The site on this Streptococcus thioredoxin domain-containing protein posed a problem of mixed chemistry. Its helices and loops placed aromatic and aliphatic side chains among acidic and basic ones, so a binder had to cover greasy patches while accommodating polar groups that are costly to strip of water.

Target sequence: MDFQEAVSGFEEISISTLEQKLNSEDTIIVFFGRSTCPYCRRFAPKLAQVAQEKALQVYFIDTDNLVDFEDIQDFRYQYGIKTVPGLLVGNTESVEVVCDSSLSPTEIATFILGGAEK

Starting helical minibinder: SEEEKEKLKKEVQKLLDELSEKEQKNPVDDRWKTDPTVREYIKARAMLVSAVQKNESPETIRQLKAKLKEIAAKLQ

The predicted pose of the binder on its target:
Amino acid sequence: MDFQEAVSGFEEISISTLEQKLNSEDTIIVFFGRSTCPYCRRFAPKLAQVAQEKALQVYFIDTDNLVDFEDIQDFRYQYGIKTVPGLLVGNTESVEVVCDSSLSPTEIATFILGGAEK
Amino acid sequence: SEEEKEKLKKEVQKLLDELSEKEQKNPVDDRWKTDPTVREYIKARAMLVSAVQKNESPETIRQLKAKLKEIAAKLQ
């Protein structure tokens, strides 16, 4: 599975939409990445596998998106998303971020579910 | 030619891969607001990617590639 196949199952959103979703009680899962980064190309298939197995909705922010470019970088600065791939799980009460392409599918699932509802 | 465009796209991808490896060791994305050279670098990278995706001319892509390499050298 390549990067494009992996992210085709995710919903690409704007930063404005992301901020709206974070202002709700519903927990969201957001992937920050770009196809031009080899670490993102390794991570995205693992995330897609977890999303498919667990029936999770994953949103995607393409960090190479010129339209939203400054908003994406501002958001990443605000939330400490220093590198890509970045994985954010959050809602109005909490936001958890991990930037680690080496996570296994099991570790990804643990992060998502541990951040989703406690 | 199509062969020249394909070769150039491969050269661009090789450069972007090399820069991504350096970025993992010395992250640049968290300095967007505080370092004008980092701001230039991230924009130049995105412009090159956009030019390849939009299938812009080889001359334009080569100019953007050279610009990105120049700015990347400043971050060393």
């Amino acid at each position: 599975m390549d990067f494009q196949e992996a992210v085709s199952g995710f919903e690409e959103i704007s930063i404005s939409t992301l901020e709206q979703k974070l202002n709700s009680e519903d927990t969201i899962i957001v992937f920050f990445g770009r196809s031009t980064c080899p670490y993102c190309r390794r991570f995205a298939p693992k995330l897609a596998q977890v999303a498919q197995e667990k029936a999770l909705q994953v949103y995607f922010i393409d960090t190479d998106n010129l339209v939203d470019f400054e908003d994406i970088q501002d958001f990443r600065y605000q939330y400490g998303i220093k590198t890509v791939p970045g994985l954010l799980v959050g809602n109005t009460e909490s936001v958890e971020v991990v930037c680690d392409s080496s996570l296994s599918p099991t570790e990804i699932a643990t992060f998502i579910l541990g951040g989703a509802e406690k | 030619s199509e062969e020249e465009k394909e070769k150039l796209k491969k050269e661009v991808q090789k450069l972007l891969d090399e820069l991504s490896e350096k970025e993992q060791k010395n992250p640049v994305d968290d300095r967007w607001k505080t370092d004008p050279t980092v701001r230039e670098y991230i924009k130049a990278r995105a412009m090159l990617v956009s030019a390849v995706q939009k299938n812009e001319s080889p001359e334009t892509i080569r100019q953007l590639k050279a610009k990105l390499k120049e700015i990347a050298a400043k971050l060393q």

None of these binders was made or assayed, and all structures and binding effects were computed. Each candidate was built from, and compared with, the best design up to that point, called the reference.

## Candidate 1: W32Y

W32Y, in the binder's second helix, was predicted to leave binding about the same. Both rings lay against target F69, E70 and Q73, but tyrosine hydrogen-bonded to E70 where tryptophan had bonded to D74. Either aromatic side chain apparently suited this partly greasy, partly acidic surface. The reference kept W32.

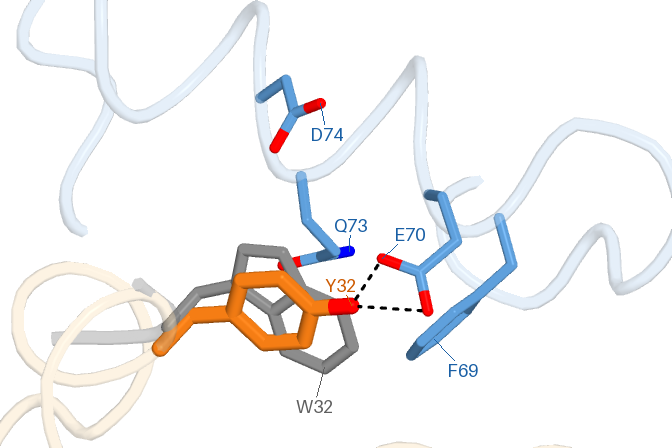
W32Y beside target F69, E70, Q73 and D74, with the old side chain in gray, the new one in orange and target residues in blue. Throughout, dashed lines are the polar contacts of just the one model drawn; the text goes by what most predictions agree on, which may be fewer bonds.

## Candidate 2: D17Y

Predicted binding hardly moved with D17Y, in the first helix. Aspartate had touched target P38 and formed a salt bridge with R41; tyrosine covered T36, P38 and R41 and hydrogen-bonded to the arginine. Elsewhere, binder R45 gained a salt bridge to target D64, while binder V49 left target T36. Gains and losses may have cancelled, and D17 stayed.

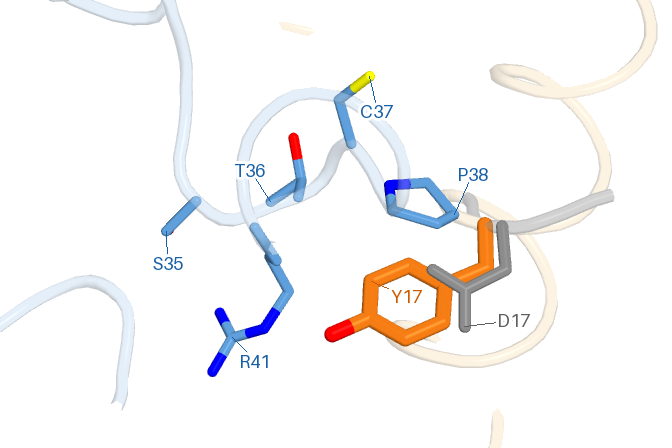
D17Y with target T36, P38 and R41.

## Candidate 3: D29A

D29A, in the second helix, was predicted to strengthen binding greatly. Aspartate's salt bridge with target R76 disappeared, and alanine rested against target K82 instead. Binder Q24 and P27 gained contacts with target T83 and K82, respectively, while binder R45 stopped pressing on target R34. Removing the carboxylate may have let this region settle against the target loop, an illustration that a salt bridge need not be a net asset. This candidate became the reference.

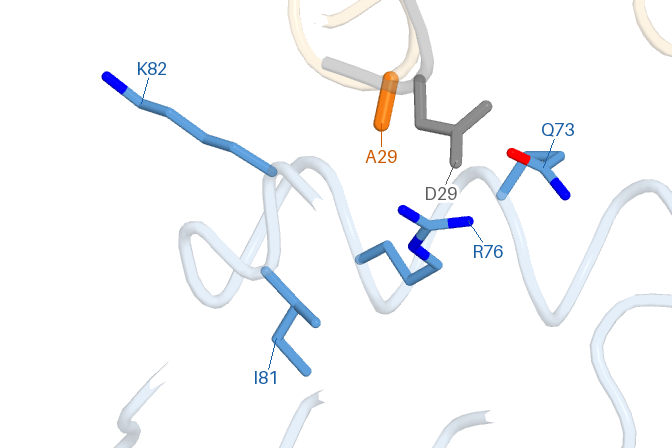
D29A among target Q73, R76, I81 and K82.

## Candidate 4: Q24I

The first-helix substitution Q24I was predicted to weaken binding. Isoleucine preserved the contacts with target Y39 and T83, but a hydrocarbon side chain could not reproduce glutamine's hydrogen bond to the backbone of V84. That loss was a likely cause, although binder A46 also parted from target F69. Q24 was retained.

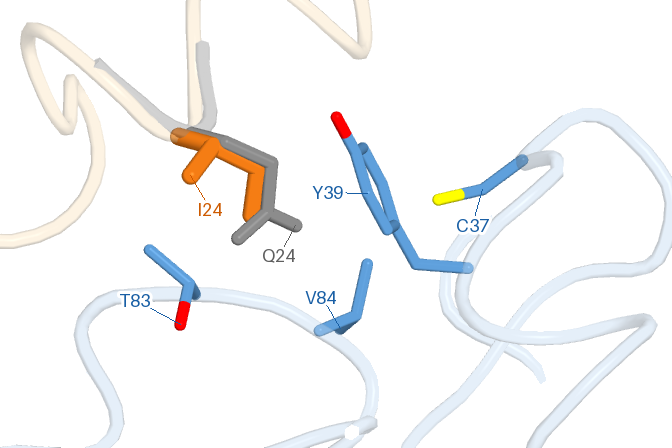
Q24I near target Y39, T83 and V84.

## Candidate 5: W32L

With W32L, binding was predicted to weaken sharply. Leucine reached only target Q73, giving up F69, E70 and the hydrogen bond to D74. Binder E21 and A46 also lost target Y39 and F69, respectively, and a new salt bridge from binder R39 to target E70 did not make up the difference. Since tyrosine had been tolerated, the position seemed to need a broad ring with a hydrogen-bond donor. The substitution was dropped.

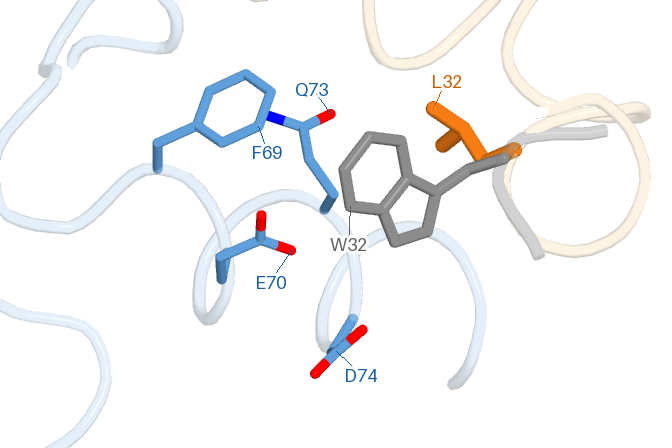
W32L facing target F69, E70, Q73 and D74.

## Candidate 6: K5R and D30M

Together, K5R in the first helix and D30M in the second were predicted to strengthen binding. Neither residue at binder position 5 made a lasting target contact. At position 30, aspartate had touched only target K82, whereas methionine also spread over Y77 and G80. Its flexible, nonpolar chain offered the more plausible explanation, but neither substitution was tried alone. Both entered the reference.

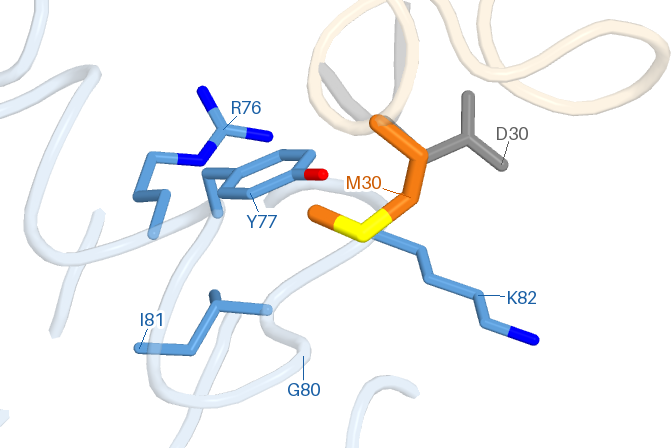
D30M alongside target Y77, G80 and K82.

## Candidate 7: P27V

P27V, in the loop after the binder's first helix, was predicted to weaken binding. Proline had leaned on target K82 and T83; valine held only K82, though binder S20 gained a hydrogen bond to the backbone of target T36. Proline's ring restricts the backbone, so it may have supplied loop shape as well as contact. It stayed in place.

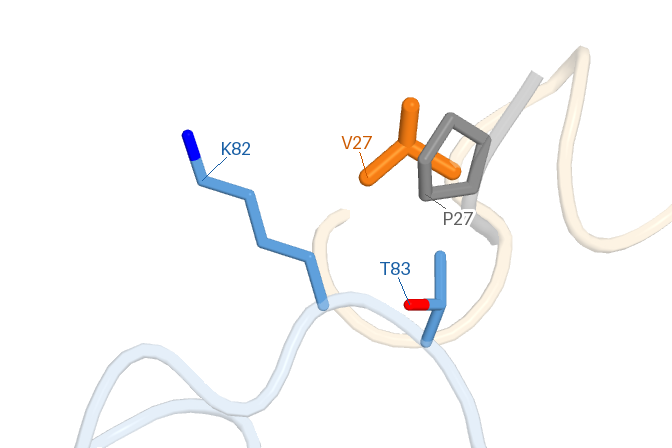
P27V next to target K82 and T83.

## Candidate 8: A46G

In the third helix, A46G made little difference to predicted binding. Alanine had met target L66 and F69, while glycine merely grazed D64 and L66. Binder R45 gained a salt bridge with target D64, which perhaps offset the lost methyl group. The reference was unchanged.

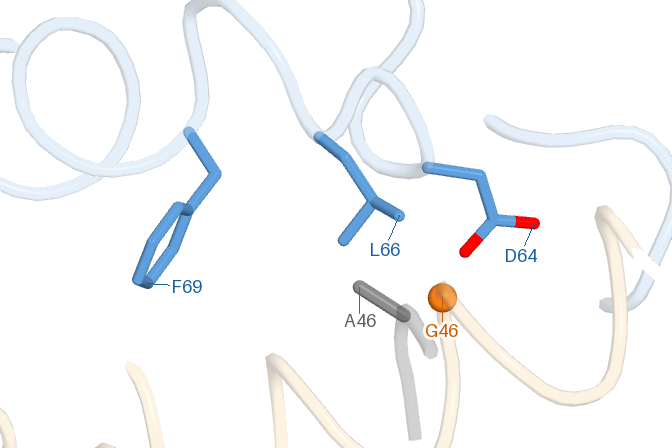
A46G opposite target D64, L66 and F69.

## Candidate 9: Q24S

Shortening binder residue 24 through Q24S was predicted to weaken binding. Serine still touched target Y39 but lost T83 and the hydrogen bond to the V84 backbone. Taken with the isoleucine result, this suggested that the position needed both reach and a polar tip. Glutamine, which has both, remained.

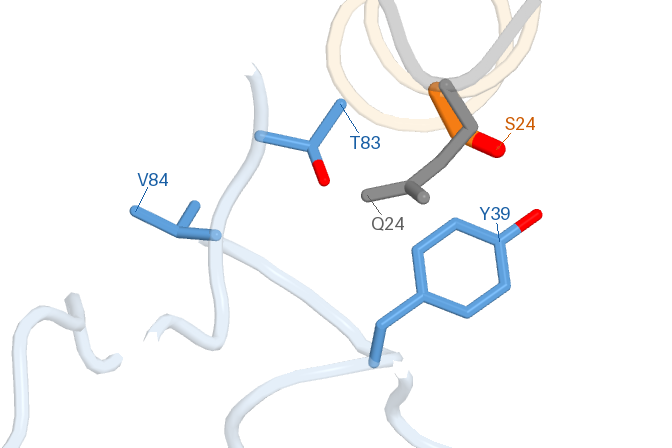
Q24S with target Y39, T83 and V84.

## Candidate 10: A46V

A46V was predicted to strengthen binding by a large margin. Valine kept alanine's contacts with target L66 and F69 and extended to D64. Binder R45 gained a salt bridge to target D64 and contact with target R34, and binder S20 hydrogen-bonded to the target T36 backbone. The same salt bridge had appeared with glycine without a net benefit, so better filling by the branched side chain seemed the likelier cause. This design became the reference.

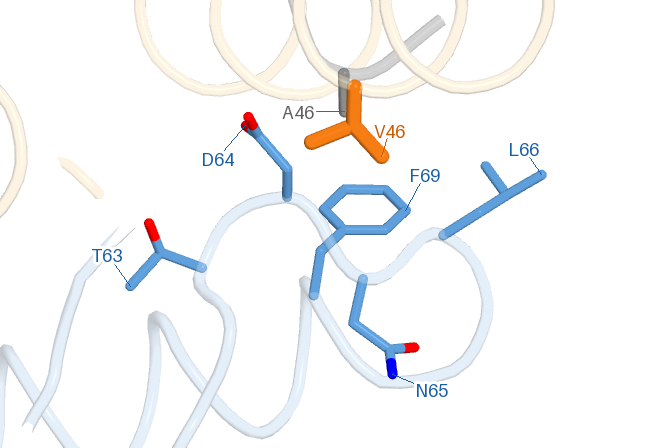
A46V amid target T63, D64, N65, L66 and F69.

## Candidate 11: E23P and R45Y

Pairing E23P in the first helix with R45Y in the third was predicted to weaken binding severely. In the reference, binder E23 formed a salt bridge with target R34. Binder R45, despite lying near that same positive charge, paired with target D64 and hydrogen-bonded to the T63 backbone.

The candidate could not be placed reliably on the target, so its contacts were unknown. Proline may have disrupted the helix, and both substitutions removed charged partners, but their effects could not be separated. Neither was kept.

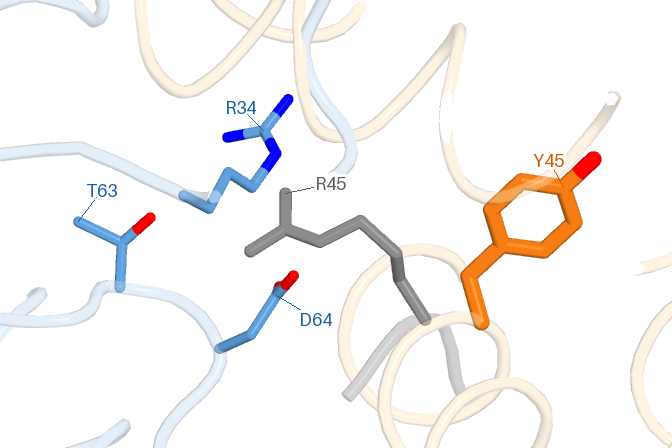
R45Y, with the variant laid onto the earlier design's pose, near target R34, T63 and D64.

## Candidate 12: S50A

Binding was predicted to hold steady with S50A, in the third helix. Alanine touched target L66 just as serine had, suggesting that the hydroxyl added little against this nonpolar neighbour. The reference retained S50.

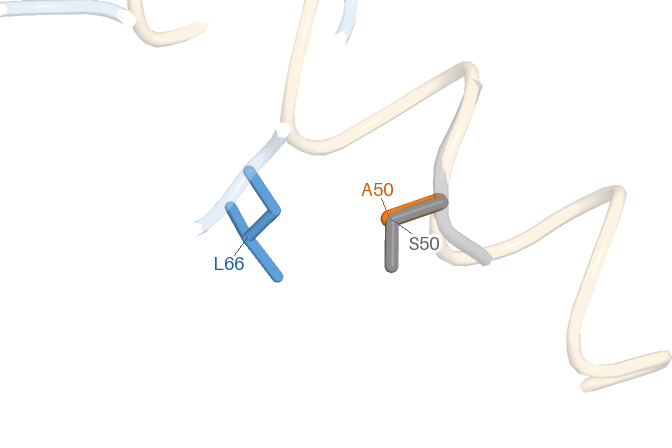
S50A beside target L66.

## Candidate 13: S20I

S20I, in the first helix, was predicted to weaken binding. Serine had touched target C37 and hydrogen-bonded to R34 and the T36 backbone. Isoleucine covered C37, P38 and Y39 but made neither bond. Binder D17 lost its hold on target P38 and R41, and binder W32 left target F69. New hydrogen bonds from binder Q13 and E21 did not compensate. The added bulk probably displaced a close polar fit, and serine stayed.

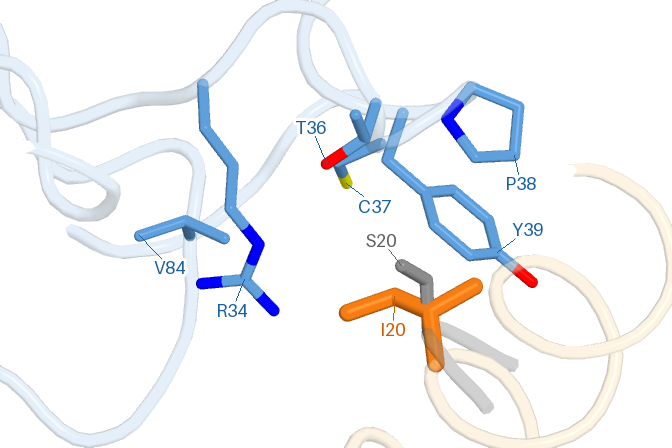
S20I among target R34, T36, C37, P38 and Y39.

## Candidate 14: K33H

No appreciable change in binding was predicted for K33H, in the loop after the second helix. Histidine maintained contact with target Y77 but lacked lysine's salt bridge to D74. That charge pair apparently contributed little, as is common when water competes for both partners. The substitution was not adopted.

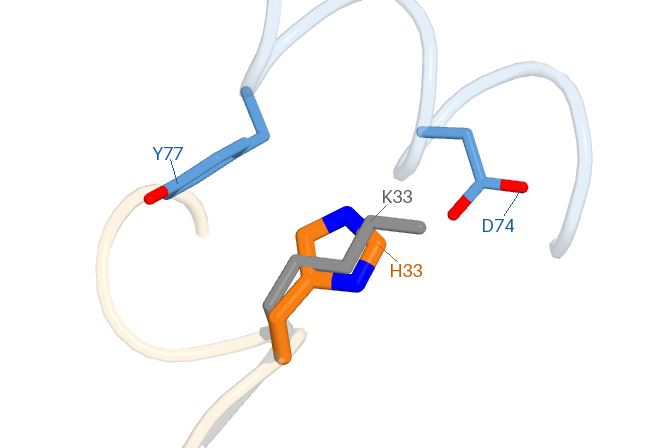
K33H with target D74 and Y77.

## Candidate 15: M30Y and M47Y

M30Y and M47Y, in the second and third helices, were jointly predicted to weaken binding. Binder Y30 kept target K82 but lost methionine's contacts with Y77 and G80. Binder Y47 settled against target L66, which methionine had only brushed. A rigid ring at position 30 may have followed the surface less well, though the pairing left the cause uncertain. Both methionines remained.

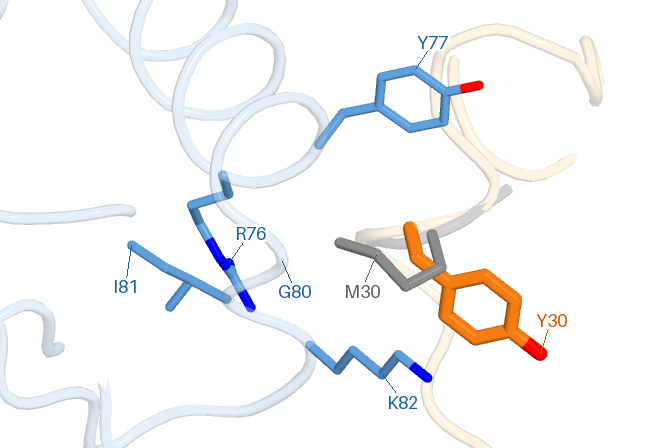
M30Y near target Y77, G80 and K82.

## Candidate 16: V49L

The third-helix substitution V49L was predicted to weaken binding greatly. Valine had sat against target T36 and D64; leucine kept only T36, and binder S50 lost target L66. A longer side chain making less contact suggested a shape mismatch that pushed this part of the helix away. V49 was kept.

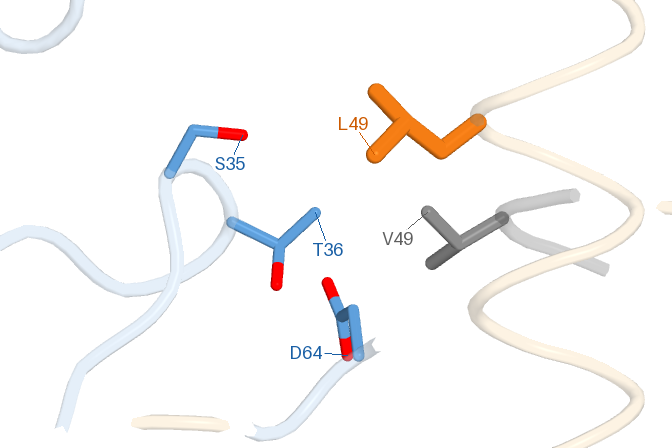
V49L facing target S35, T36 and D64.

## Candidate 17: E21A

E21A, in the first helix, left predicted binding essentially unchanged. Glutamate had rested on target Y39, which alanine scarcely reached. Meanwhile, binder Q13 replaced binder S20 as a hydrogen-bond partner for the target T36 backbone. The glutamate contact appeared dispensable, but with no gain the reference stood.

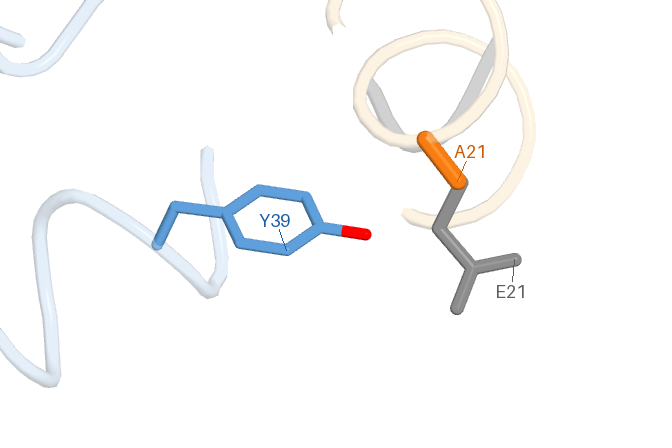
E21A next to target Y39.

## The resulting design

The best design overall was candidate 10, which carried K5R, D29A, D30M and A46V. It was predicted to bind much more strongly than the starting design, and its interface was modelled with confidence.

Final sequence: SEEEREKLKKEVQKLLDELSEKEQKNPVAMRWKTDPTVREYIKARVMLVSAVQKNESPETIRQLKAKLKEIAAKLQ

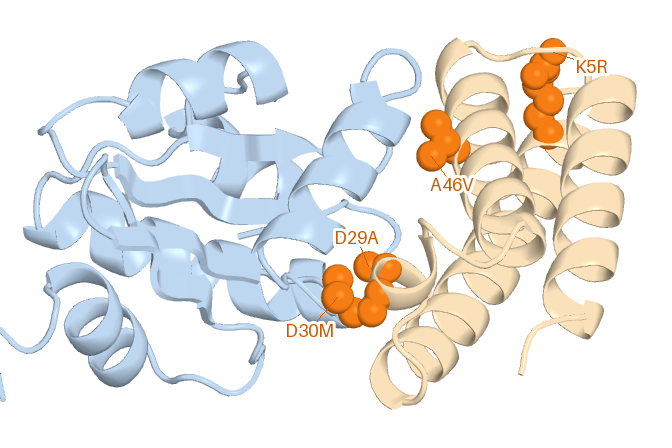
The whole final complex, with the target in pale blue, the binder in pale orange and side chains that differ from the start as orange spheres.

The predictions favored nonpolar side chains closely matched to the local space. On the binder's third helix, that meant valine at 46, against target D64, L66 and F69, and valine rather than leucine at 49. Binder position 32 called for an aromatic ring able to hydrogen-bond, either tryptophan or tyrosine. Around target K82, the preferred binder residues were proline at 27, alanine rather than aspartate at 29 and, on the evidence of paired substitutions only, methionine at 30.

Where the target offered backbone groups, the predictions favored polar partners of suitable length: a small serine at binder position 20 and a longer glutamine at 24. Binder E23 and R45 seemed worth preserving, although they were only changed together, while positions 17, 21, 33 and 50 tolerated the alternatives tried. The changes to avoid were trading those backbone hydrogen bonds for hydrophobic bulk, shortening residue 24, removing the ring at 32 and lengthening residue 49.